# Mutations in a minibinder against a Roseobacteraceae ankyrin repeat protein

The starting design was a 71-residue minibinder that laid two helices against an ankyrin repeat domain-containing protein from Roseobacteraceae. All structures and effects described here were computed by a predictive model, not measured, and real binding may differ.

Target, possibly a single domain of the protein: MRNVHAQRGQALKEDPPDIFKAARDNDILELRMAIEDGQSLQTTQIATGFTPVHVAAMRGSVTFIKVAMELDPDTSWMQDIALRTPFDHAAARRDREAMKYLHLAMYPGV

Starting binder: SDEEKIRKIRIILAQFEDRVRRALRRLLTLIEANIGRWSPEQQIAAVEEVKETIEGYAEYHFDLVKEVLRA

The two are predicted to dock like this:
């Protein structure tokens, strides 16, 4: 009886998806699960104004950026509290591949 | 074709100009909003951050121009 409840307790301890963790960890499975769970690429962390794509650009999570730009390209232009876009963070890192995917979303048709 | 290369280069350079213009406006906006709050060192740090960002833009966009010319 208690073992059944303990197993359910362990299942409840399995982490729900977290779109910002997905961005930090370059985890596209967790990104897709977060979207399915109703989380948004347009959400911001209050203290910084960072979206998940800002966090990904700061961490070099290039695969996350690629998929995120397919899902919601308009987030490419969102600004944090210092008025930086995700591209600005990628540019400061000289992250050519992240800049490519962000650039294509920012200027479609080129 | 040479016409296609020139068209692509024109676009790449226009996008670079747009990014630089936005970055310079961002710097001015940040300075205007914070001049009474920030120390001179914080103000200079914002200038350095924008400068580093623009250098990243230049590297990216000029590399794209070079790729078009080599194609």
């Amino acid at each position: 009886m208690r073992n059944v409840h303990a197993q359910r307790g362990q299942a409840l301890k399995e982490d729900p998806p977290d779109i910002f963790k997905a961005a930090r960890d370059n985890d596209i499975l967790e990104l897709r699960m977060a979207i399915e769970d109703g989380q948004s690429l347009q959400t911001t962390q209050i203290a910084t104004g960072f979206t998940p794509v800002h966090v990904a650009a700061m961490r070099g999570s290039v695969t996350f950026i690629k998929v995120a730009m397919e899902l919601d390209p308009d987030t490419s232009w969102m600004q944090d509290i210092a008025l930086r876009t995700p591209f600005d963070h990628a540019a400061a890192r000289r992250d050519r591949e992240a800049m490519k995917y962000l650039h294509l979303a920012m200027y479609p048709g080129v | 074709s040479d016409e296609e290369k020139i068209r692509k280069i024109r676009i790449i350079l226009a996008q670079f100009e747009d990014r630089v213009r936005r970055a310079l406006r961002r710097l001015l906006t940040l300075i205007e909003a914070n001049i009474g709050r920030w120390s001179p060192e914080q103000q200079i740090a914002a200038v350095e951050e924008v400068k580093e960002t623009i250098e990243g833009y230049a590297e990216y966009h000029f590399d794209l121009v070079k790729e078009v010319l080599r194609a």

The binder's first helix ran from target H103 and Y107 to the target loop carrying A82, L83 and R84. Its second helix set Y57 and Y60 against a helical surface and paired acidic side chains with target R94 and R96. Each mutant was made from, and compared with, the best design at that point, called the parent sequence.

## R26F

R26F was predicted to worsen binding greatly. Binder R26 had lain against target L83 and R84 and hydrogen-bonded to the backbone of target A82. Phenylalanine cannot form that bond, but the mutant could not be placed reliably, leaving its contacts unknown.

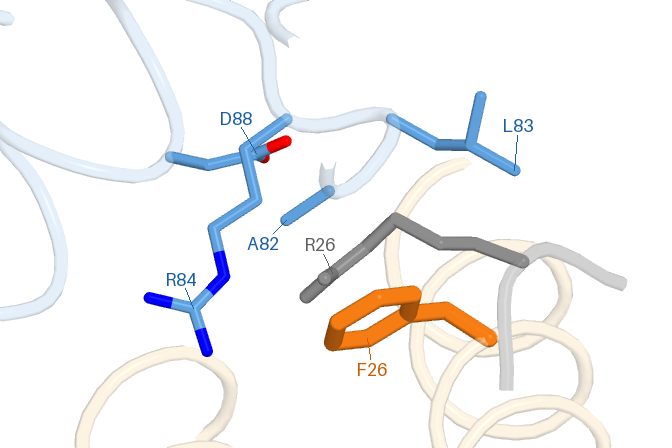
R26F near target A82, L83, R84 and D88, with the old side chain gray, the new one orange and target residues blue. The close-ups each come from a single predicted structure, whose polar contacts are dashed; only those that persist from model to model count as bonds in the text.

## I11H+E49L

The I11H+E49L mutant lost predicted affinity. Binder L49 settled against target R84, but H11 gave up the isoleucine's contact with target V110, and binder R26 lost its bond to the loop backbone. The effects of the two mutations could not be separated.

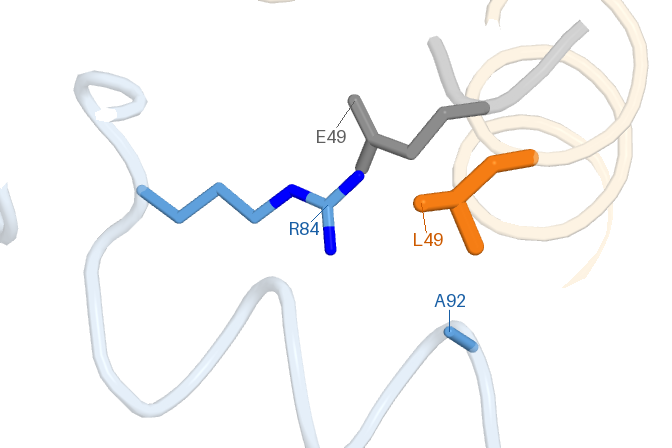
E49L beside target R84 and A92.

## T53R

T53R gave a far looser modelled binder than the parent sequence. The threonine had rested on target D88. The arginine formed a salt bridge there but approached the positive target R84, while binder R26 lost its hold on target A82 and R84. Crowding and repulsion probably outweighed the new pairing.

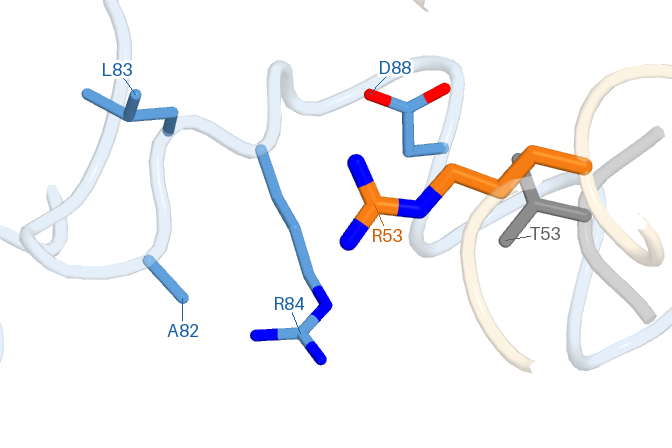
T53R with target A82, L83, R84 and D88.

## I11Q+R22H

With I11Q+R22H, expected affinity increased. Binder Q11 let go of target V110. Where R22 had leaned on target W77, H22 hydrogen-bonded to target D88 and the L83 backbone. Binder R19 shifted onto target W77, and binder H61 met target F87. The histidine's bonds may explain the gain, although neither mutation was tried alone. This mutant became the parent sequence.

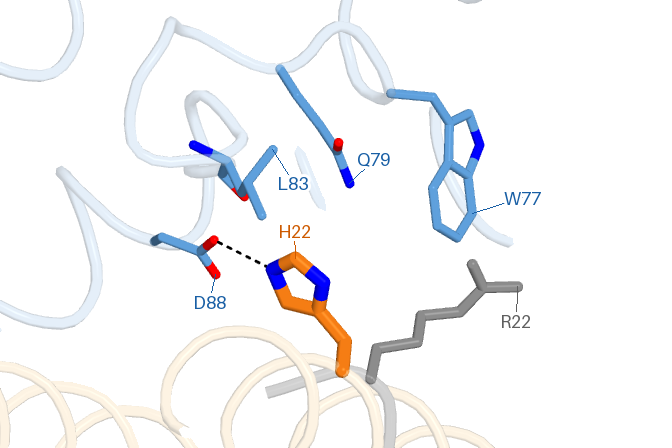
R22H among target W77, Q79, L83 and D88.

## G56A+L64W

G56A+L64W worsened computed binding sharply. Both positions had only grazed the target; now A56 pressed on target A91 and R94, and W64 on target H103. Neighbouring contacts disappeared, including the salt bridge from binder E55 to target R94, suggesting that the added bulk disturbed the helix's fit.

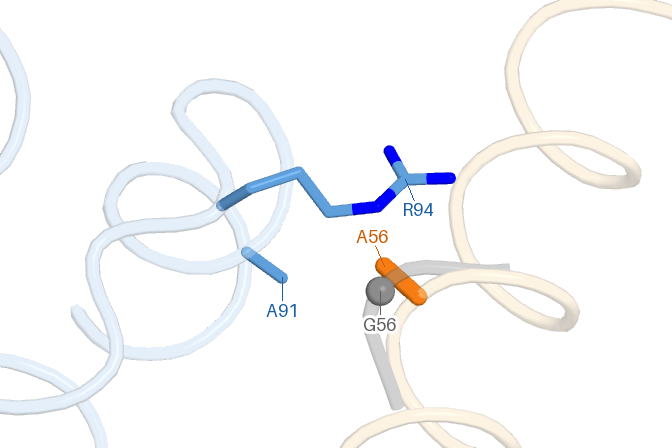
G56A beside target A91 and R94.

## H61F

The H61F mutant gained predicted affinity. The histidine had touched target F87 and hydrogen-bonded to target H103. Phenylalanine nestled against both, and binder Y60 picked up a contact with the former and a hydrogen bond to the latter. A nonpolar ring apparently suited this aromatic patch, and H61F was carried forward with I11Q+R22H.

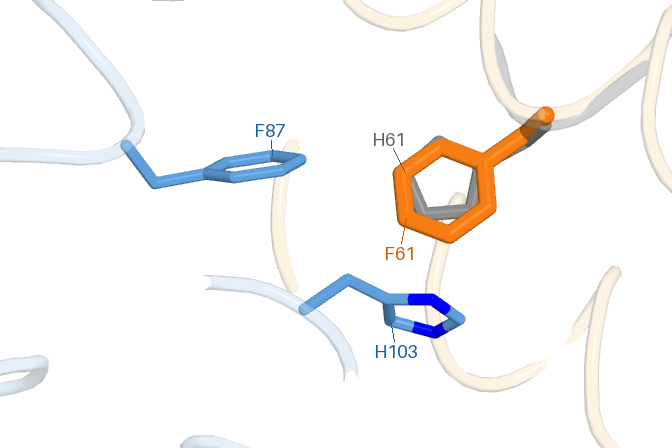
H61F with target F87 and H103.

## E52Q+F61N

E52Q+F61N produced a much weaker modelled binder than the parent sequence. At binder position 52, a salt bridge to target R94 became a hydrogen bond. N61 lost contact with target F87 and H103, and binder Y60 also left target F87. Disruption of the aromatic cluster seemed the likelier cause, though it was not isolated.

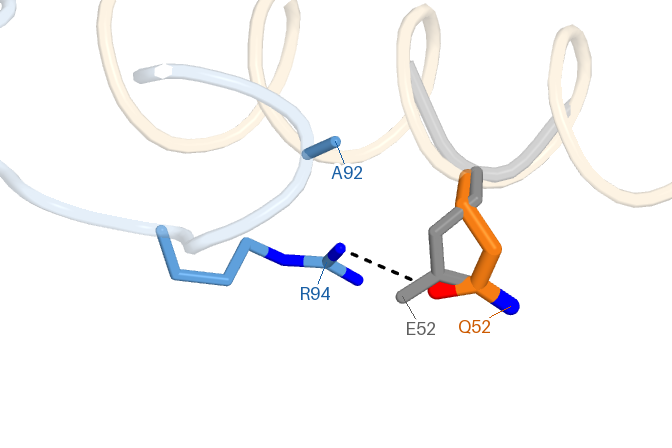
E52Q near target A92 and R94.

## D18V

With D18V, expected affinity decreased. Valine could not keep the aspartate's hydrogen bond to target Y107. Binder R19 also swung from target W77, F87 and Y107 toward T85 and D88, so the aspartate may have helped position its neighbour.

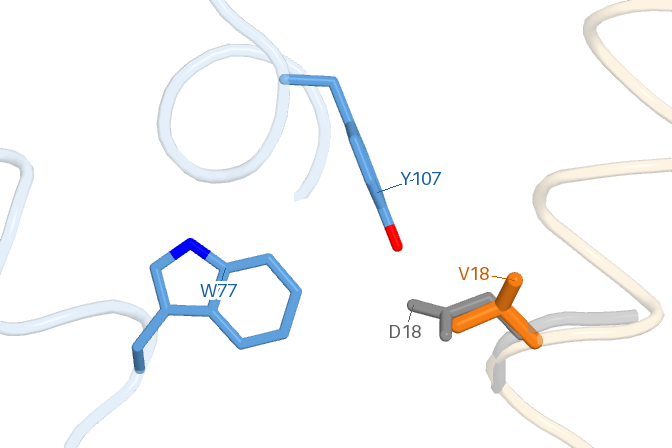
D18V beside target W77 and Y107.

## G56E+E59K

G56E+E59K was predicted to weaken binding severely. The binder shifted, neither new side chain held a steady contact, and target R94 lost its salt bridges from binder positions 55 and 59. Bulk replacing glycine, a positive charge facing arginine, or both could have been responsible.

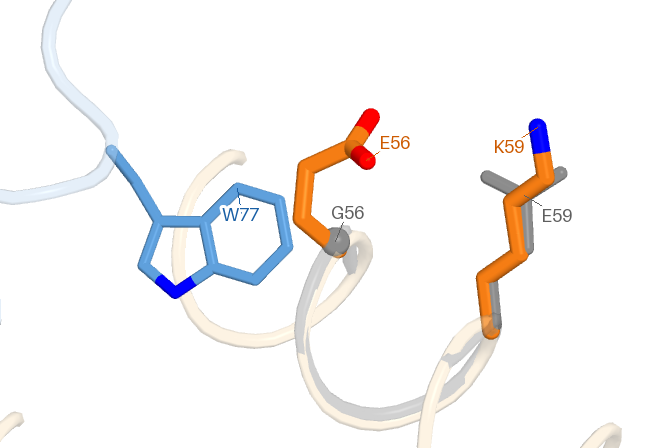
G56E+E59K with target W77, the old binder overlaid on the new pose.

## R26Y+E49D

The R26Y+E49D mutant lost computed affinity. Binder Y26 lay against target A82 and R84 without the arginine's backbone hydrogen bond, and binder T29 parted from target L83. D49, like the glutamate before it, only brushed target R84, pointing tentatively to position 26.

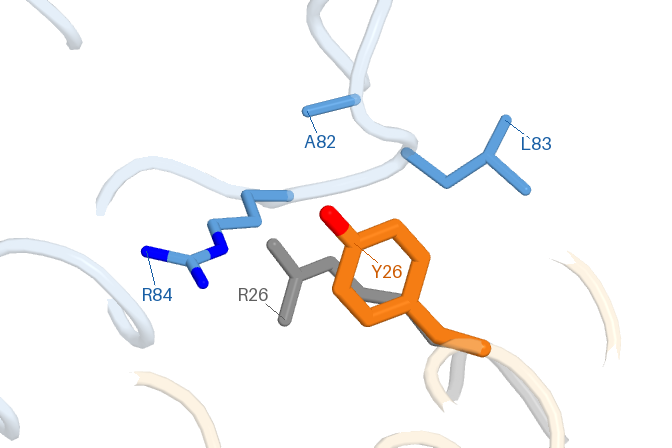
R26Y near target A82, L83 and R84.

## E55S+Y60L

E55S+Y60L yielded a far looser predicted binder than the parent sequence. Serine gave up the salt bridge to target R94. Leucine retained the tyrosine's contacts with target F87, M99 and K100 but not R96 or H103, and binder F61 lost target F87. Either the missing charge or the missing ring could have mattered.

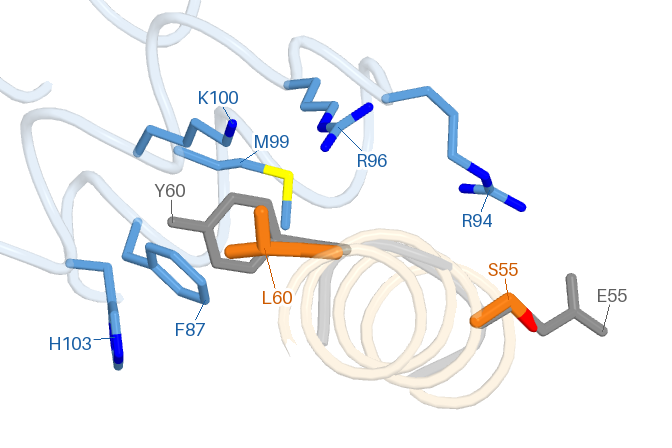
E55S+Y60L with target F87, R94, R96, M99, K100 and H103.

## D63G

With D63G, expected affinity stayed about the same. The salt bridge to target R96 vanished, perhaps cheaply because binder E67 still paired with that arginine. The parent sequence was retained.

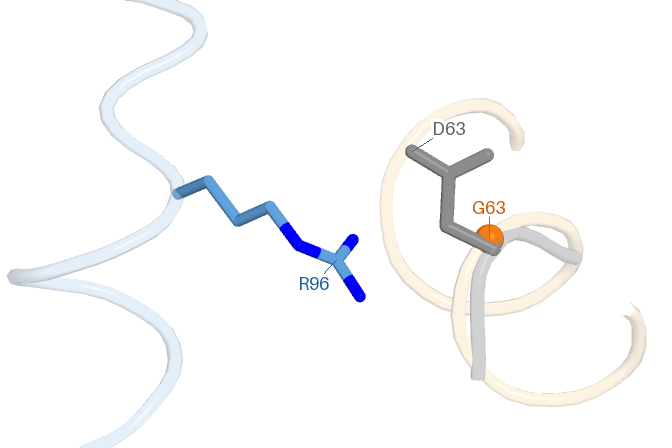
D63G beside target R96.

## R26K

R26K worsened modelled binding. Lysine preserved the charge and the contacts with target L83 and R84, and added a salt bridge to target D88. It lacked the bond to the target A82 backbone, suggesting that positive charge alone was insufficient.

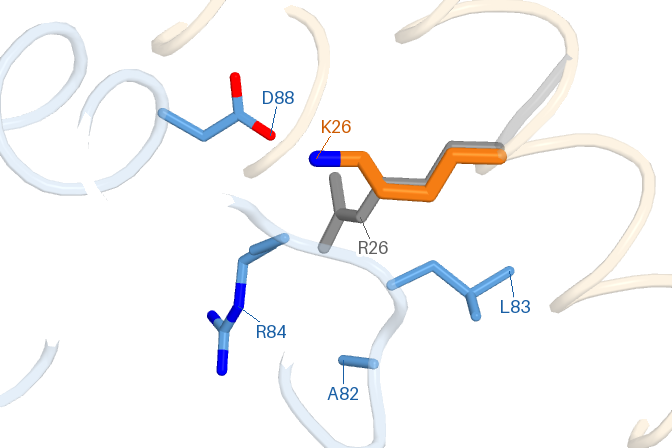
R26K among target A82, L83, R84 and D88.

## Y57W

The Y57W mutant suffered a large loss of predicted affinity. Tryptophan still covered target F87 and A91, but merely touched target D88, to which tyrosine had hydrogen-bonded. The pairing of hydroxyl and carboxylate was probably important.

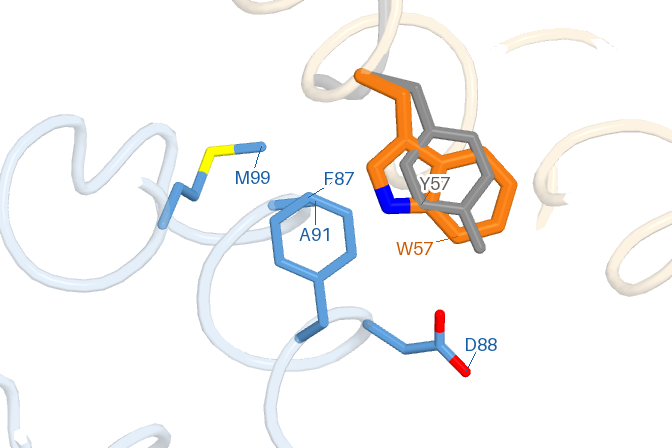
Y57W with target F87, D88, A91 and M99.

## D63N

D63N gave a modelled binder about as tight as the parent sequence and was not kept. Like glycine, asparagine dropped the salt bridge to target R96, again implying that this pairing contributed little.

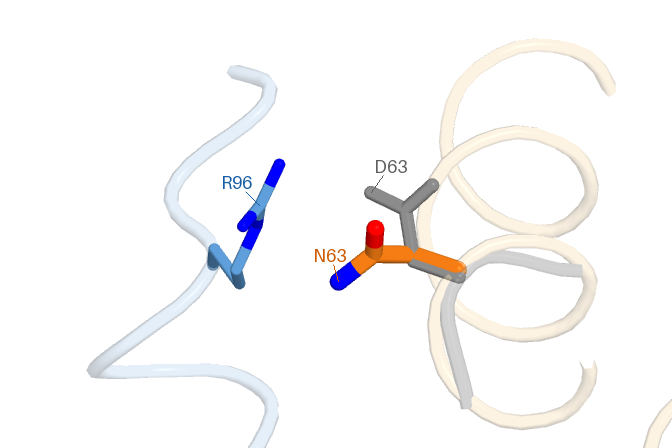
D63N near target R96.

## T29M+E52A

With T29M+E52A, expected affinity hardly moved. Methionine rested on target L83 as threonine had, while alanine surrendered a salt bridge to target R94. Binder E55 and E59 may have been sufficient partners for that arginine. Neither mutation was carried forward.

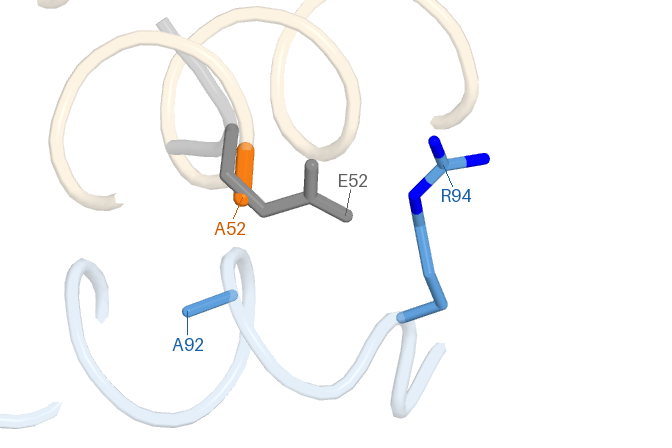
E52A beside target A92 and R94.

## G56M

G56M was computed to impair binding greatly. Methionine pressed against target A91 and R94, which glycine had only skimmed, while binder T53, E55 and Y57 lost contacts with target D88, R94 and A91, respectively. This position appeared to lack room for a side chain, consistent with both earlier mutants that replaced the glycine.

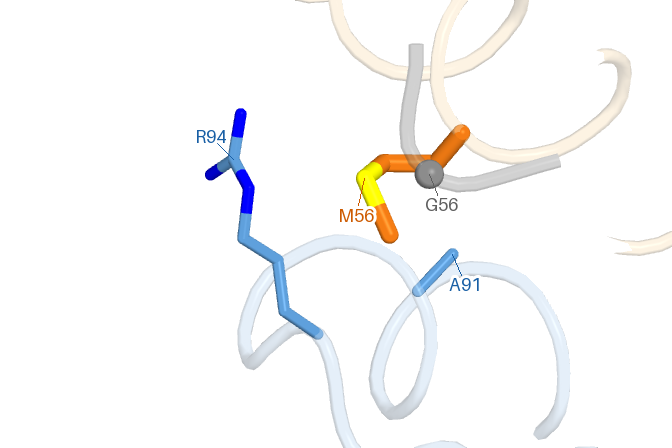
G56M with target A91 and R94.

## R19Y

The R19Y mutant lost much of its predicted affinity. Tyrosine touched target F87, H103, M106 and Y107 but lacked the arginine's contact with target W77 and hydrogen bond to Y107. Binder H22 and R26 also lost their bonds to target D88 and A82, so the rigid ring may have unsettled the first helix.

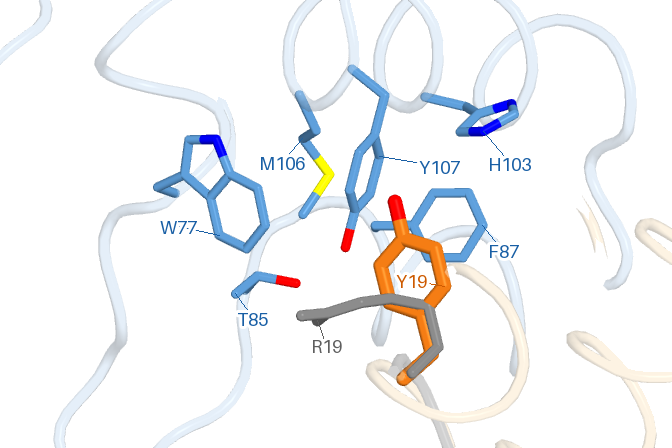
R19Y among target W77, T85, F87, H103, M106 and Y107.

## R26H

R26H made a looser modelled binder than the parent sequence. Histidine, probably too short to reach the loop, kept none of the arginine's contacts with target A82, L83 and R84. A new salt bridge from binder E49 to target R84 apparently did not compensate.

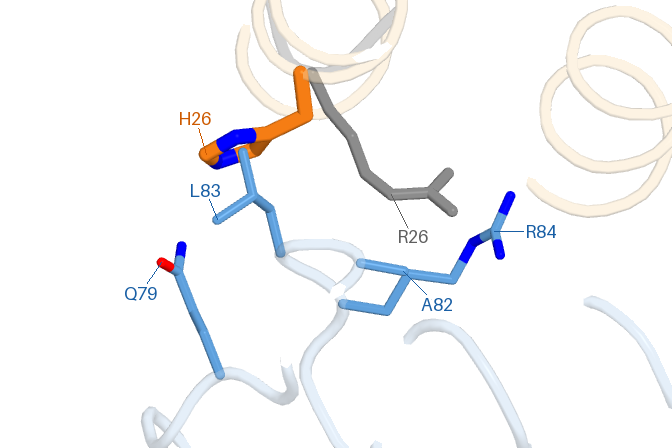
R26H near target Q79, A82, L83 and R84.

## The final design

The best design was I11Q+R22H+H61F. It was predicted to bind far better than the starting design, and its interface was modelled with confidence.

Final binder: SDEEKIRKIRQILAQFEDRVRHALRRLLTLIEANIGRWSPEQQIAAVEEVKETIEGYAEYFFDLVKEVLRA

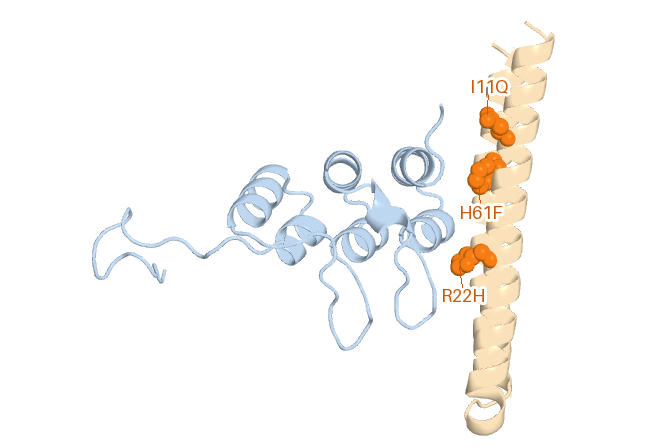
The whole final complex, with the target pale blue, the binder pale orange and side chains that differ from the start as orange spheres.

On the binder's second helix, the predictions favored an aromatic cluster around target F87 and H103: tyrosine at 57 to bond with target D88, phenylalanine at 61 and probably tyrosine at 60, which was changed only alongside another residue. They also favored glycine at 56 and, less certainly, acids at 55 and 59 facing target R94. The charge at binder position 63 appeared dispensable, as did that at 52 in one double mutant.

On the first helix, the predictions favored well-placed hydrogen bonds: aspartate at 18 and arginine at 19 to target Y107, histidine at 22 (introduced with Q11) to target D88, and arginine at 26 to the target A82 backbone. They disfavored added bulk at binder position 56, arginine at 53, tyrosine at 19, tryptophan at 57 and every replacement tried at 26, even where the new side chain made contacts of its own.